Side-chain edits in a minibinder designed against RatA

The target is the ribosome association toxin RatA from Cellvibrionales, or possibly one domain of it.

Target sequence: MAKAITVVRPYALEKSEMWKIISEPRNLENFHPFCKSNIPILWCGEGSVDELTYLNERVFKREFHNWFEGDGYDLSFIGEKTMAEVSWRIENDNEGCSVRITIDPRFMPFSTLLLRPIVRLYIHKKLESYLHSVLEGLEYFAINRQKVNPNQFGKNSWFS

Starting binder sequence: SEDEAILAYFDSPEFAEFMIELIGLFGLVFDYLQDGSVDEDELRAEMEDFVDRLTAAFEEWKAQ

The predicted pose of the binder on its target:
């Protein structure tokens, strides 16, 4: 029984500017350090679908089933034998905005091993580290307006 | 708590000794996810054995 993982990072830019970054087609290609390609299939707000290919060639679909213009979105992150629910939220704060990402794993193989606390905690820590790298890439792109390089913040054996 | 002890163990040099094997096991898991070329029962047995050995190492480390 994996628990949802949440990370939050503050940014020195306006919420509306952050929304532009995370809502354009192919956005993961700009800031996601483990993204090889991010191809829109349908890009229309709620009901959008795109495809993320990681550096190690693993392929996932993002199906956006809630779209809160300016504020964030909810999506299903779908692989062949795995699925997680993911949410993104942008919140105003005093000096800009904060971005919150939550991953809630729903299905994965060998899930009975998650009954072992050492397995559960390792997976949680690994996903948490992954999300921190994504948010670090988002900061790099927001400041420099240059695409993040592959593995810029270190490799991740699950995705690169 | 036990959870806190496990998280501390992950930062230890004792845990670091398992990292090469752990990376290899995830390689086999990803091969399974890609095309099923790895025998699922054999992979599950290998993962269970690894987790048992890791748990035993954690308990020894914790008792020190």
């Amino acid at each position: 029984m994996a628990k949802a993982i949440t990370v939050v990072r503050p940014y020195a830019l306006e919420k509306s500017e952050m929304w532009k970054i995370i809502s354009e087609p192919r956005n993961l290609e700009n800031f996601h350090p483990f993204c090889k390609s991010n191809i829109p299939i349908l890009w229309c707000g709620e009901g959008s679908v795109d495809e993320l290919t990681y550096l190690n060639e693993r392929v996932f679909k993002r199906e956006f089933h809630n779209w809160f213009e300016g504020d964030g979105y909810d999506l299903s992150f779908i692989g062949e034998k795995t699925m997680a629910e993911v949410s993104w939220r942008i919140e105003n704060d005093n000096e800009g905005c904060s971005v919150r990402i939550t991953i809630d794993p729903r299905f994965m193989p060998f899930s009975t091993l998650l009954l072992r606390p050492i397995v559960r905690l390792y997976i949680h820590k690994k996903l948490e580290s992954y999300l921190h790298s994504v948010l670090e890439g988002l900061e790099y792109f927001a400041i420099n307006r240059q695409k993040v390089n592959p593995n810029q913040f270190g490799k991740n054996s699950w995705f690169s | 708590s036990e959870d806190e002890a496990i998280l501390a163990y992950f930062d230890s040099p004792e845990f670091a000794e398992f990292m090469i094997e752990l990376i290899g096991l995830f390689g086999l898991v990803f091969d399974y996810l890609q095309d099923g070329s790895v025998d699922e029962d054999e992979l599950r047995a290998e993962m269970e054995d690894f987790v048992d050995r890791l748990t035993a190492a954690f308990e020894e480390w914790k008792a020190q």

All structures and changes in binding described here are computed predictions, not laboratory measurements.

The first variant is Y9F+F15Y+F30Y+D52I. In the starting binder, Y9 rests against target I118, F15 against target Y122, and F30 against target R58 and W158, while D52 forms a salt bridge with target R116. With these edits, the binder may well bind much less avidly, the model predicts. No reliable complex emerges. The lost salt bridge or the altered ring hydroxyls could be responsible, and the starting design stays.

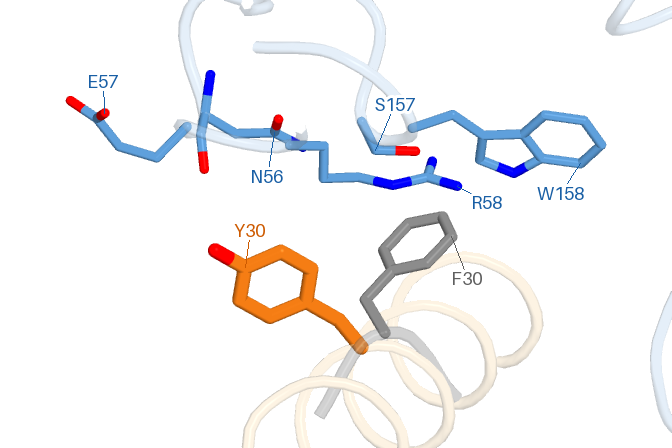
F30Y, overlaid on the earlier pose near target R58 and W158, with the old side chain gray, the new one orange and target residues blue. The close-ups each come from a single predicted structure, whose polar contacts are dashed; only those that persist from model to model count as bonds in the text.

L54A shortens a leucine in the binder's third helix that touches target I118. Predicted binding is sharply down. The binder finds no dependable placement, plausibly because a methyl group leaves a gap in the hydrophobic packing around target I118.

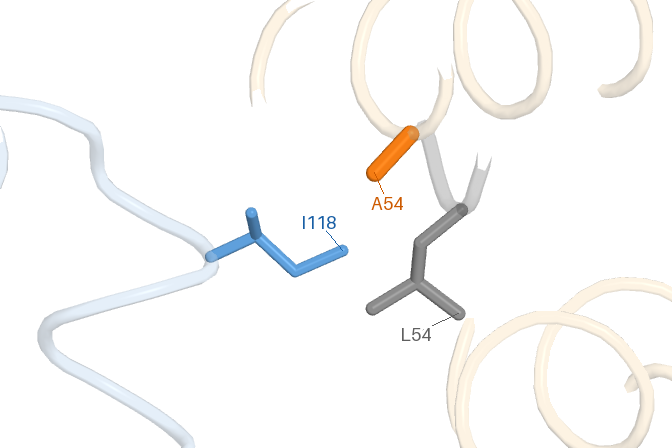
L54A beside target I118.

M47V replaces a third-helix methionine lying against target F110 and L113. For this variant, the interface is predicted to bind worse. V47 retains target L113, but both it and binder Y32 lose target F110, suggesting that short, branched valine lacks the necessary reach.

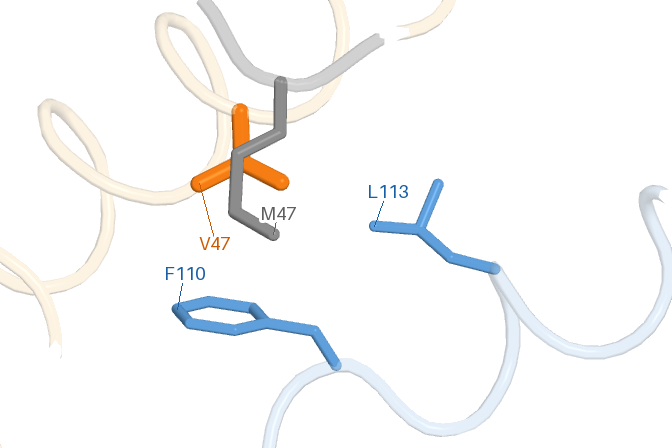
M47V with target F110 and L113.

R44A trims a third-helix arginine that leans on target F110. The computed result is probably a large loss in affinity. The complex becomes uncertain, perhaps because alanine cannot cover the aromatic ring as arginine does.

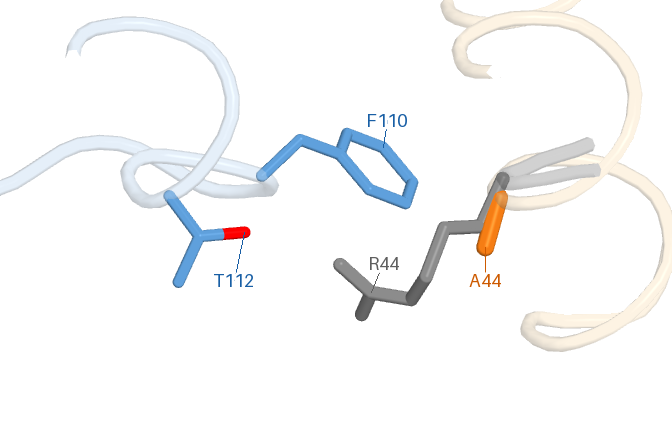
R44A, overlaid on the earlier pose near target F110 and T112.

Q34E puts a charge on a second-helix glutamine that only grazes target E80. The predicted interaction with the target benefits. E34 brushes target E57, R58 and E80. Attraction to that arginine may help, though such faint contacts, flanked by acidic residues, do not settle the cause. Q34E is carried forward in the best design so far.

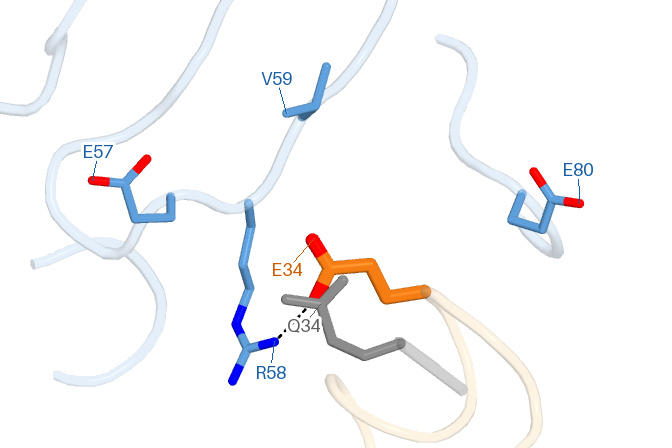
Q34E among target E57, R58, V59 and E80.

E48R reverses the charge of a third-helix glutamate in marginal contact with target L113. With this edit, the modelled association seems to deteriorate severely. No trustworthy arrangement remains, which the faint original contact does not explain. Added positive charge may be unwelcome on a target face rich in arginine and lysine.

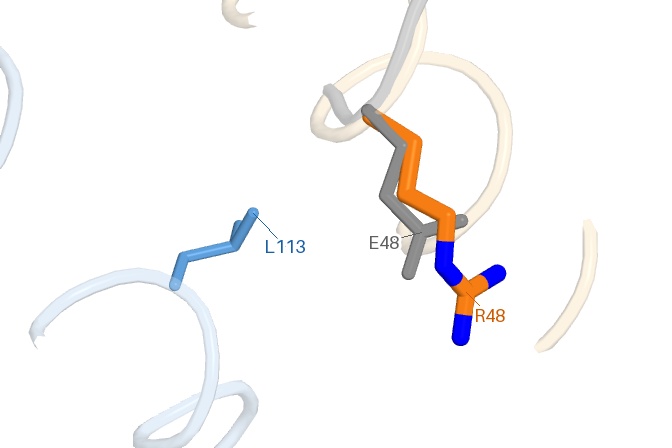
E48R, overlaid on the earlier pose near target L113.

L33Y enlarges a second-helix leucine nestled against target K81, T82 and P109. The binder may well bind far less avidly, according to the prediction. Y33 keeps target K81 and P109 but loses T82. Binder F30 also parts from target W158, and binder Y32 from target P109 and F110. In this setting, the larger ring appears to unsettle its neighbors.

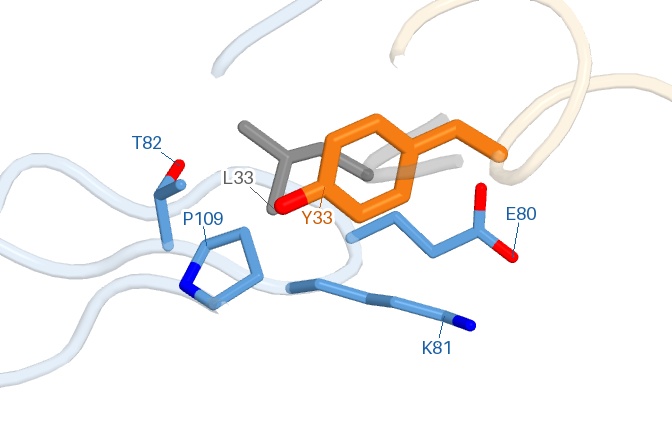
L33Y with target E80, K81, T82 and P109.

R44L substitutes leucine for the binder arginine resting on target F110. Predicted binding falls steeply. As with alanine, the model cannot place the binder convincingly. Hydrophobicity alone seems insufficient, and arginine's length or its charged, hydrogen-bonding tip may be needed.

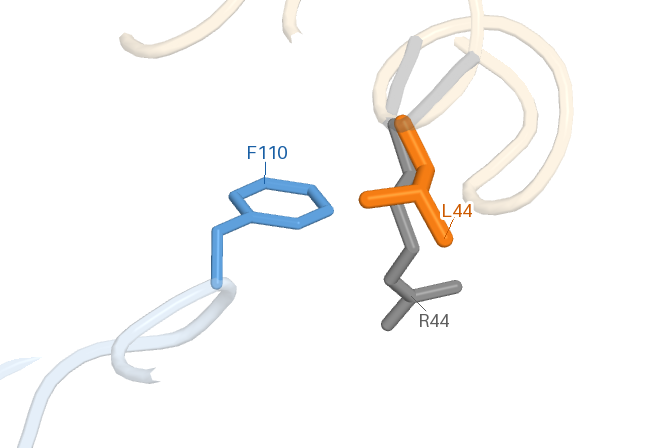
R44L, overlaid on the earlier pose near target F110.

F26L removes a second-helix ring that contacts target Y122 and W158. This variant's interface is expected to bind far worse. Its docking is unresolved, and leucine probably cannot match the broad, flat surface that phenylalanine offers these aromatic residues.

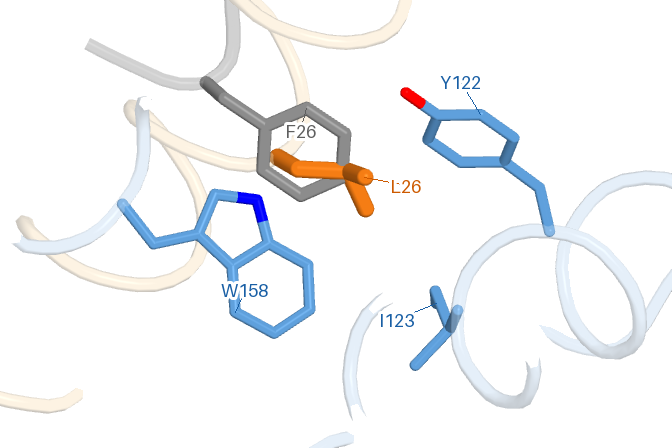
F26L with target Y122, I123 and W158.

I6L changes the branching of a first-helix residue set against target P117, I118 and L121. A large drop in affinity is the likely outcome in the model. L6 keeps the same partners, while binder F30, well away from it, loses target W158. The local contacts do not account for so great an effect.

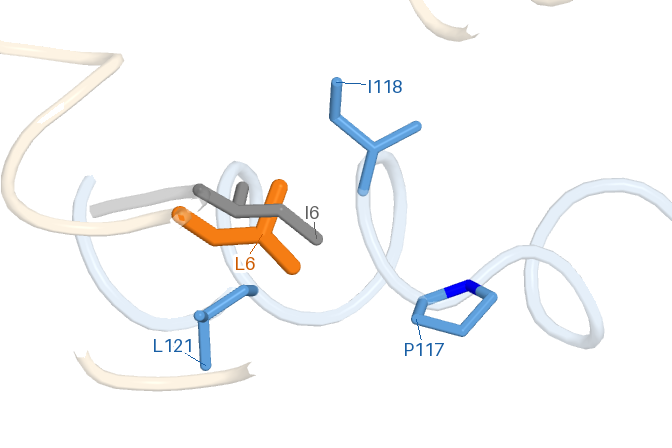
I6L with target P117, I118 and L121.

F26M+Y32F+E40I+F58V spans the second and third helices. Binder F26 meets target Y122 and W158, Y32 meets target K81, P109 and F110, E40 meets target F110, and F58 meets target I118. The predicted interaction suffers heavily. No credible complex forms in the model. Removing the ring at binder position 26 echoes F26L, but any of these edits could contribute.

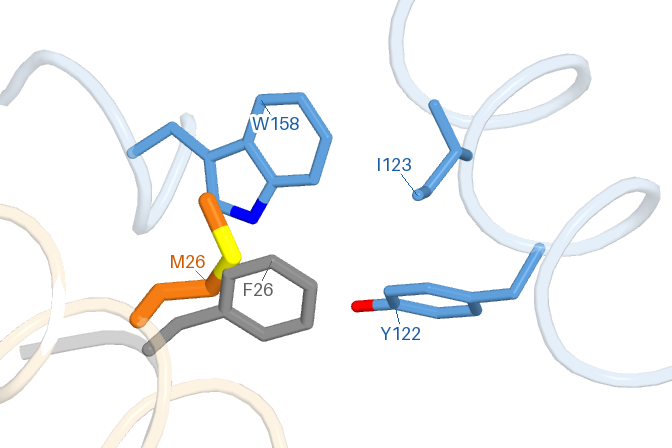
F26M, overlaid on the earlier pose near target Y122, I123 and W158.

I23D makes a second-helix isoleucine acidic, at a position with no consistent target contact in the best design so far. With this edit, the modelled association seems to improve. D23 hydrogen-bonds to target Y122 and S157 and forms a salt bridge with target K126, so a carboxylate apparently uses polar partners that isoleucine cannot. The binder also shifts. Its F10, F15 and M19 gain target K125, I118 and Y122, respectively, while its D3 and I6 lose target L121 and its F10 loses target I118. I23D joins Q34E in the best design so far.

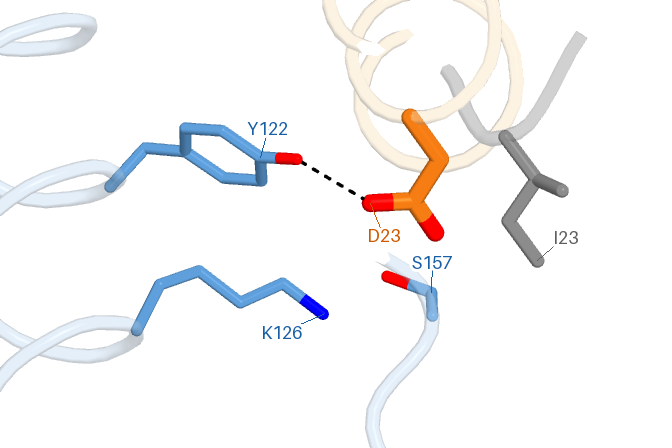
I23D with target Y122, K126 and S157.

D23I+F30L+Y32D+D35Y lies wholly in the second helix. Binder D23 makes the polar bonds just described, and F30 contacts target R58, M83, W158 and F159. Binder Y32 touches target K81 and P109, and D35 skims target E80. The binder may well bind much less avidly in this prediction. Its position becomes uncertain, plausibly because both the D23 bonds and aromatic packing are given up, though the effects cannot be separated.

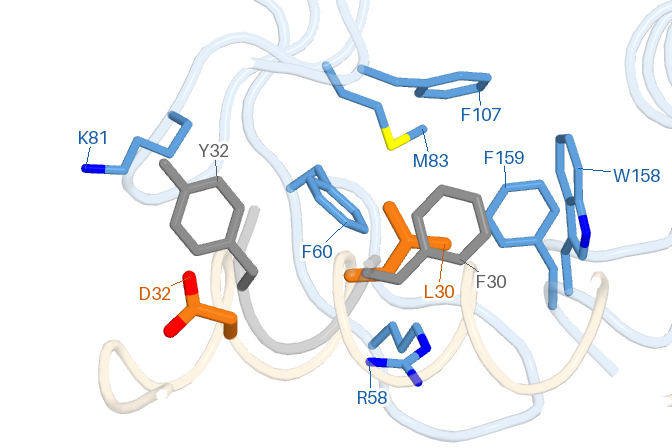
F30L and Y32D, overlaid on the earlier pose near target R58, K81, M83, F107 and W158.

In I6R+L7F+L22I+E34D, the original binder I6, L7 and L22 touch target P117, L121 and Y122, respectively. Binder E34, in the shifted pose, lies against target R58, V59 and F60, forms a salt bridge with R58, and hydrogen-bonds to the backbone of V59 and E80. Predicted binding is down. The first three positions keep their partners, with R6 adding target L121 and F7 adding target M1. Elsewhere, binder F10, V51 and D52 regain target I118, V119 and R116, while F15 loses target I118. D34 keeps the backbone bonds but loses the salt bridge and the packing against target V59 and F60. Aspartate may be too short, although this variant does not isolate it.

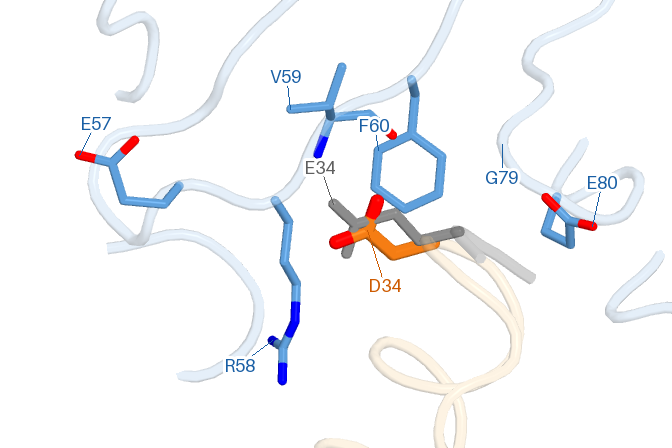
E34D with target R58, V59, F60 and E80.

F18Y+M19E+L33Y+D35T alters the second helix. Binder F18 has no lasting target contact, M19 touches target Y122, and D35 grazes target E80. Binder L33 now contacts target K81, M83 and F107, and its backbone bonds to that of target E80 and K81. For this variant, the interface is predicted to bind better. E19 adds a hydrogen bond to target Y122, and Y33 adds contact with target T82 and a hydrogen bond to the backbone of target R106. Y18 and T35 remain peripheral. Binder D3 and I6 regain target L121, and D3 pairs with target R120, while binder F15, D23 and F26 lose target I118, K126 and F107, respectively.

The new hydrogen bonds may explain the gain, but no single edit can be credited. Since L33Y alone fared badly earlier, the shifted pose or the accompanying edits may be what accommodates tyrosine. All four edits enter the best design so far.

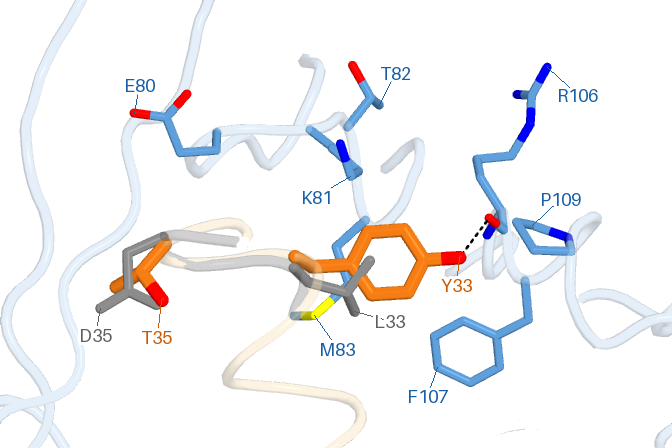
L33Y and D35T with target E80, K81, T82, M83, R106 and F107.

E34Q neutralizes the binder glutamate that pairs with target R58, touches target F60 and bonds to the backbone of target V59 and E80. The model points to a probable loss in affinity. Q34 preserves the packing and backbone bonds and adds packing against target V59, but lacks the salt bridge. Together with Q34E and the variant containing E34D, this suggests that the position needs both negative charge and glutamate's length, and E34 stays.

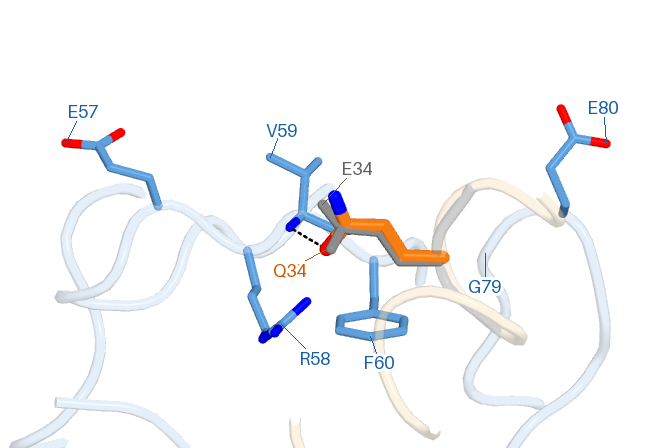
E34Q with target R58, V59, F60 and E80.

The overall best design carries F18Y+M19E+I23D+L33Y+Q34E+D35T. It is predicted to bind far better than the starting design, and its interface is modelled with confidence.

Final binder sequence: SEDEAILAYFDSPEFAEYEIELDGLFGLVFDYYETGSVDEDELRAEMEDFVDRLTAAFEEWKAQ

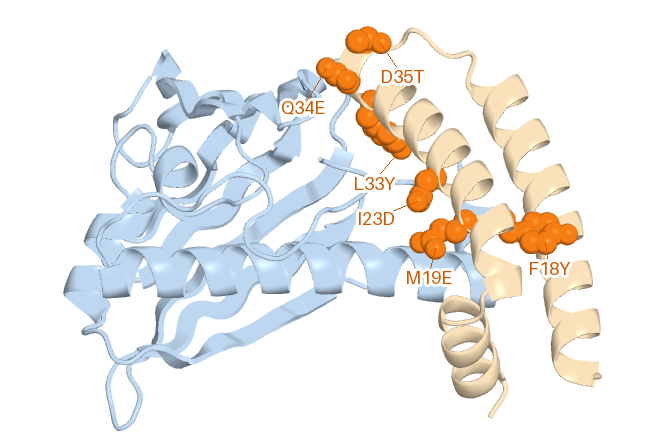
The final complex, with the target pale blue, the binder pale orange and side chains that differ from the start as orange spheres.

The predictions favor a binder that covers this target's hydrophobic residues with substantial side chains. Binder I6, F10, L54 and F58 surround target I118, aromatic F26 meets target Y122 and W158, and F30 meets target W158 and M83. Long side chains suit binder positions 44 and 47, with arginine against target F110 and methionine against target L113.

Around this packing, the predictions favor acidic groups that reach polar partners, most clearly binder D23 at target Y122, S157 and W158, and binder E34 at target R58. Binder D3, D31 and D52 also pair with target arginines, while E19 and Y33 are supported only as part of a combination. The changes to avoid are shrinking binder positions 26, 44, 47 or 54, neutralizing position 34, placing arginine at 48, and assuming that a swap as mild as I6L is harmless.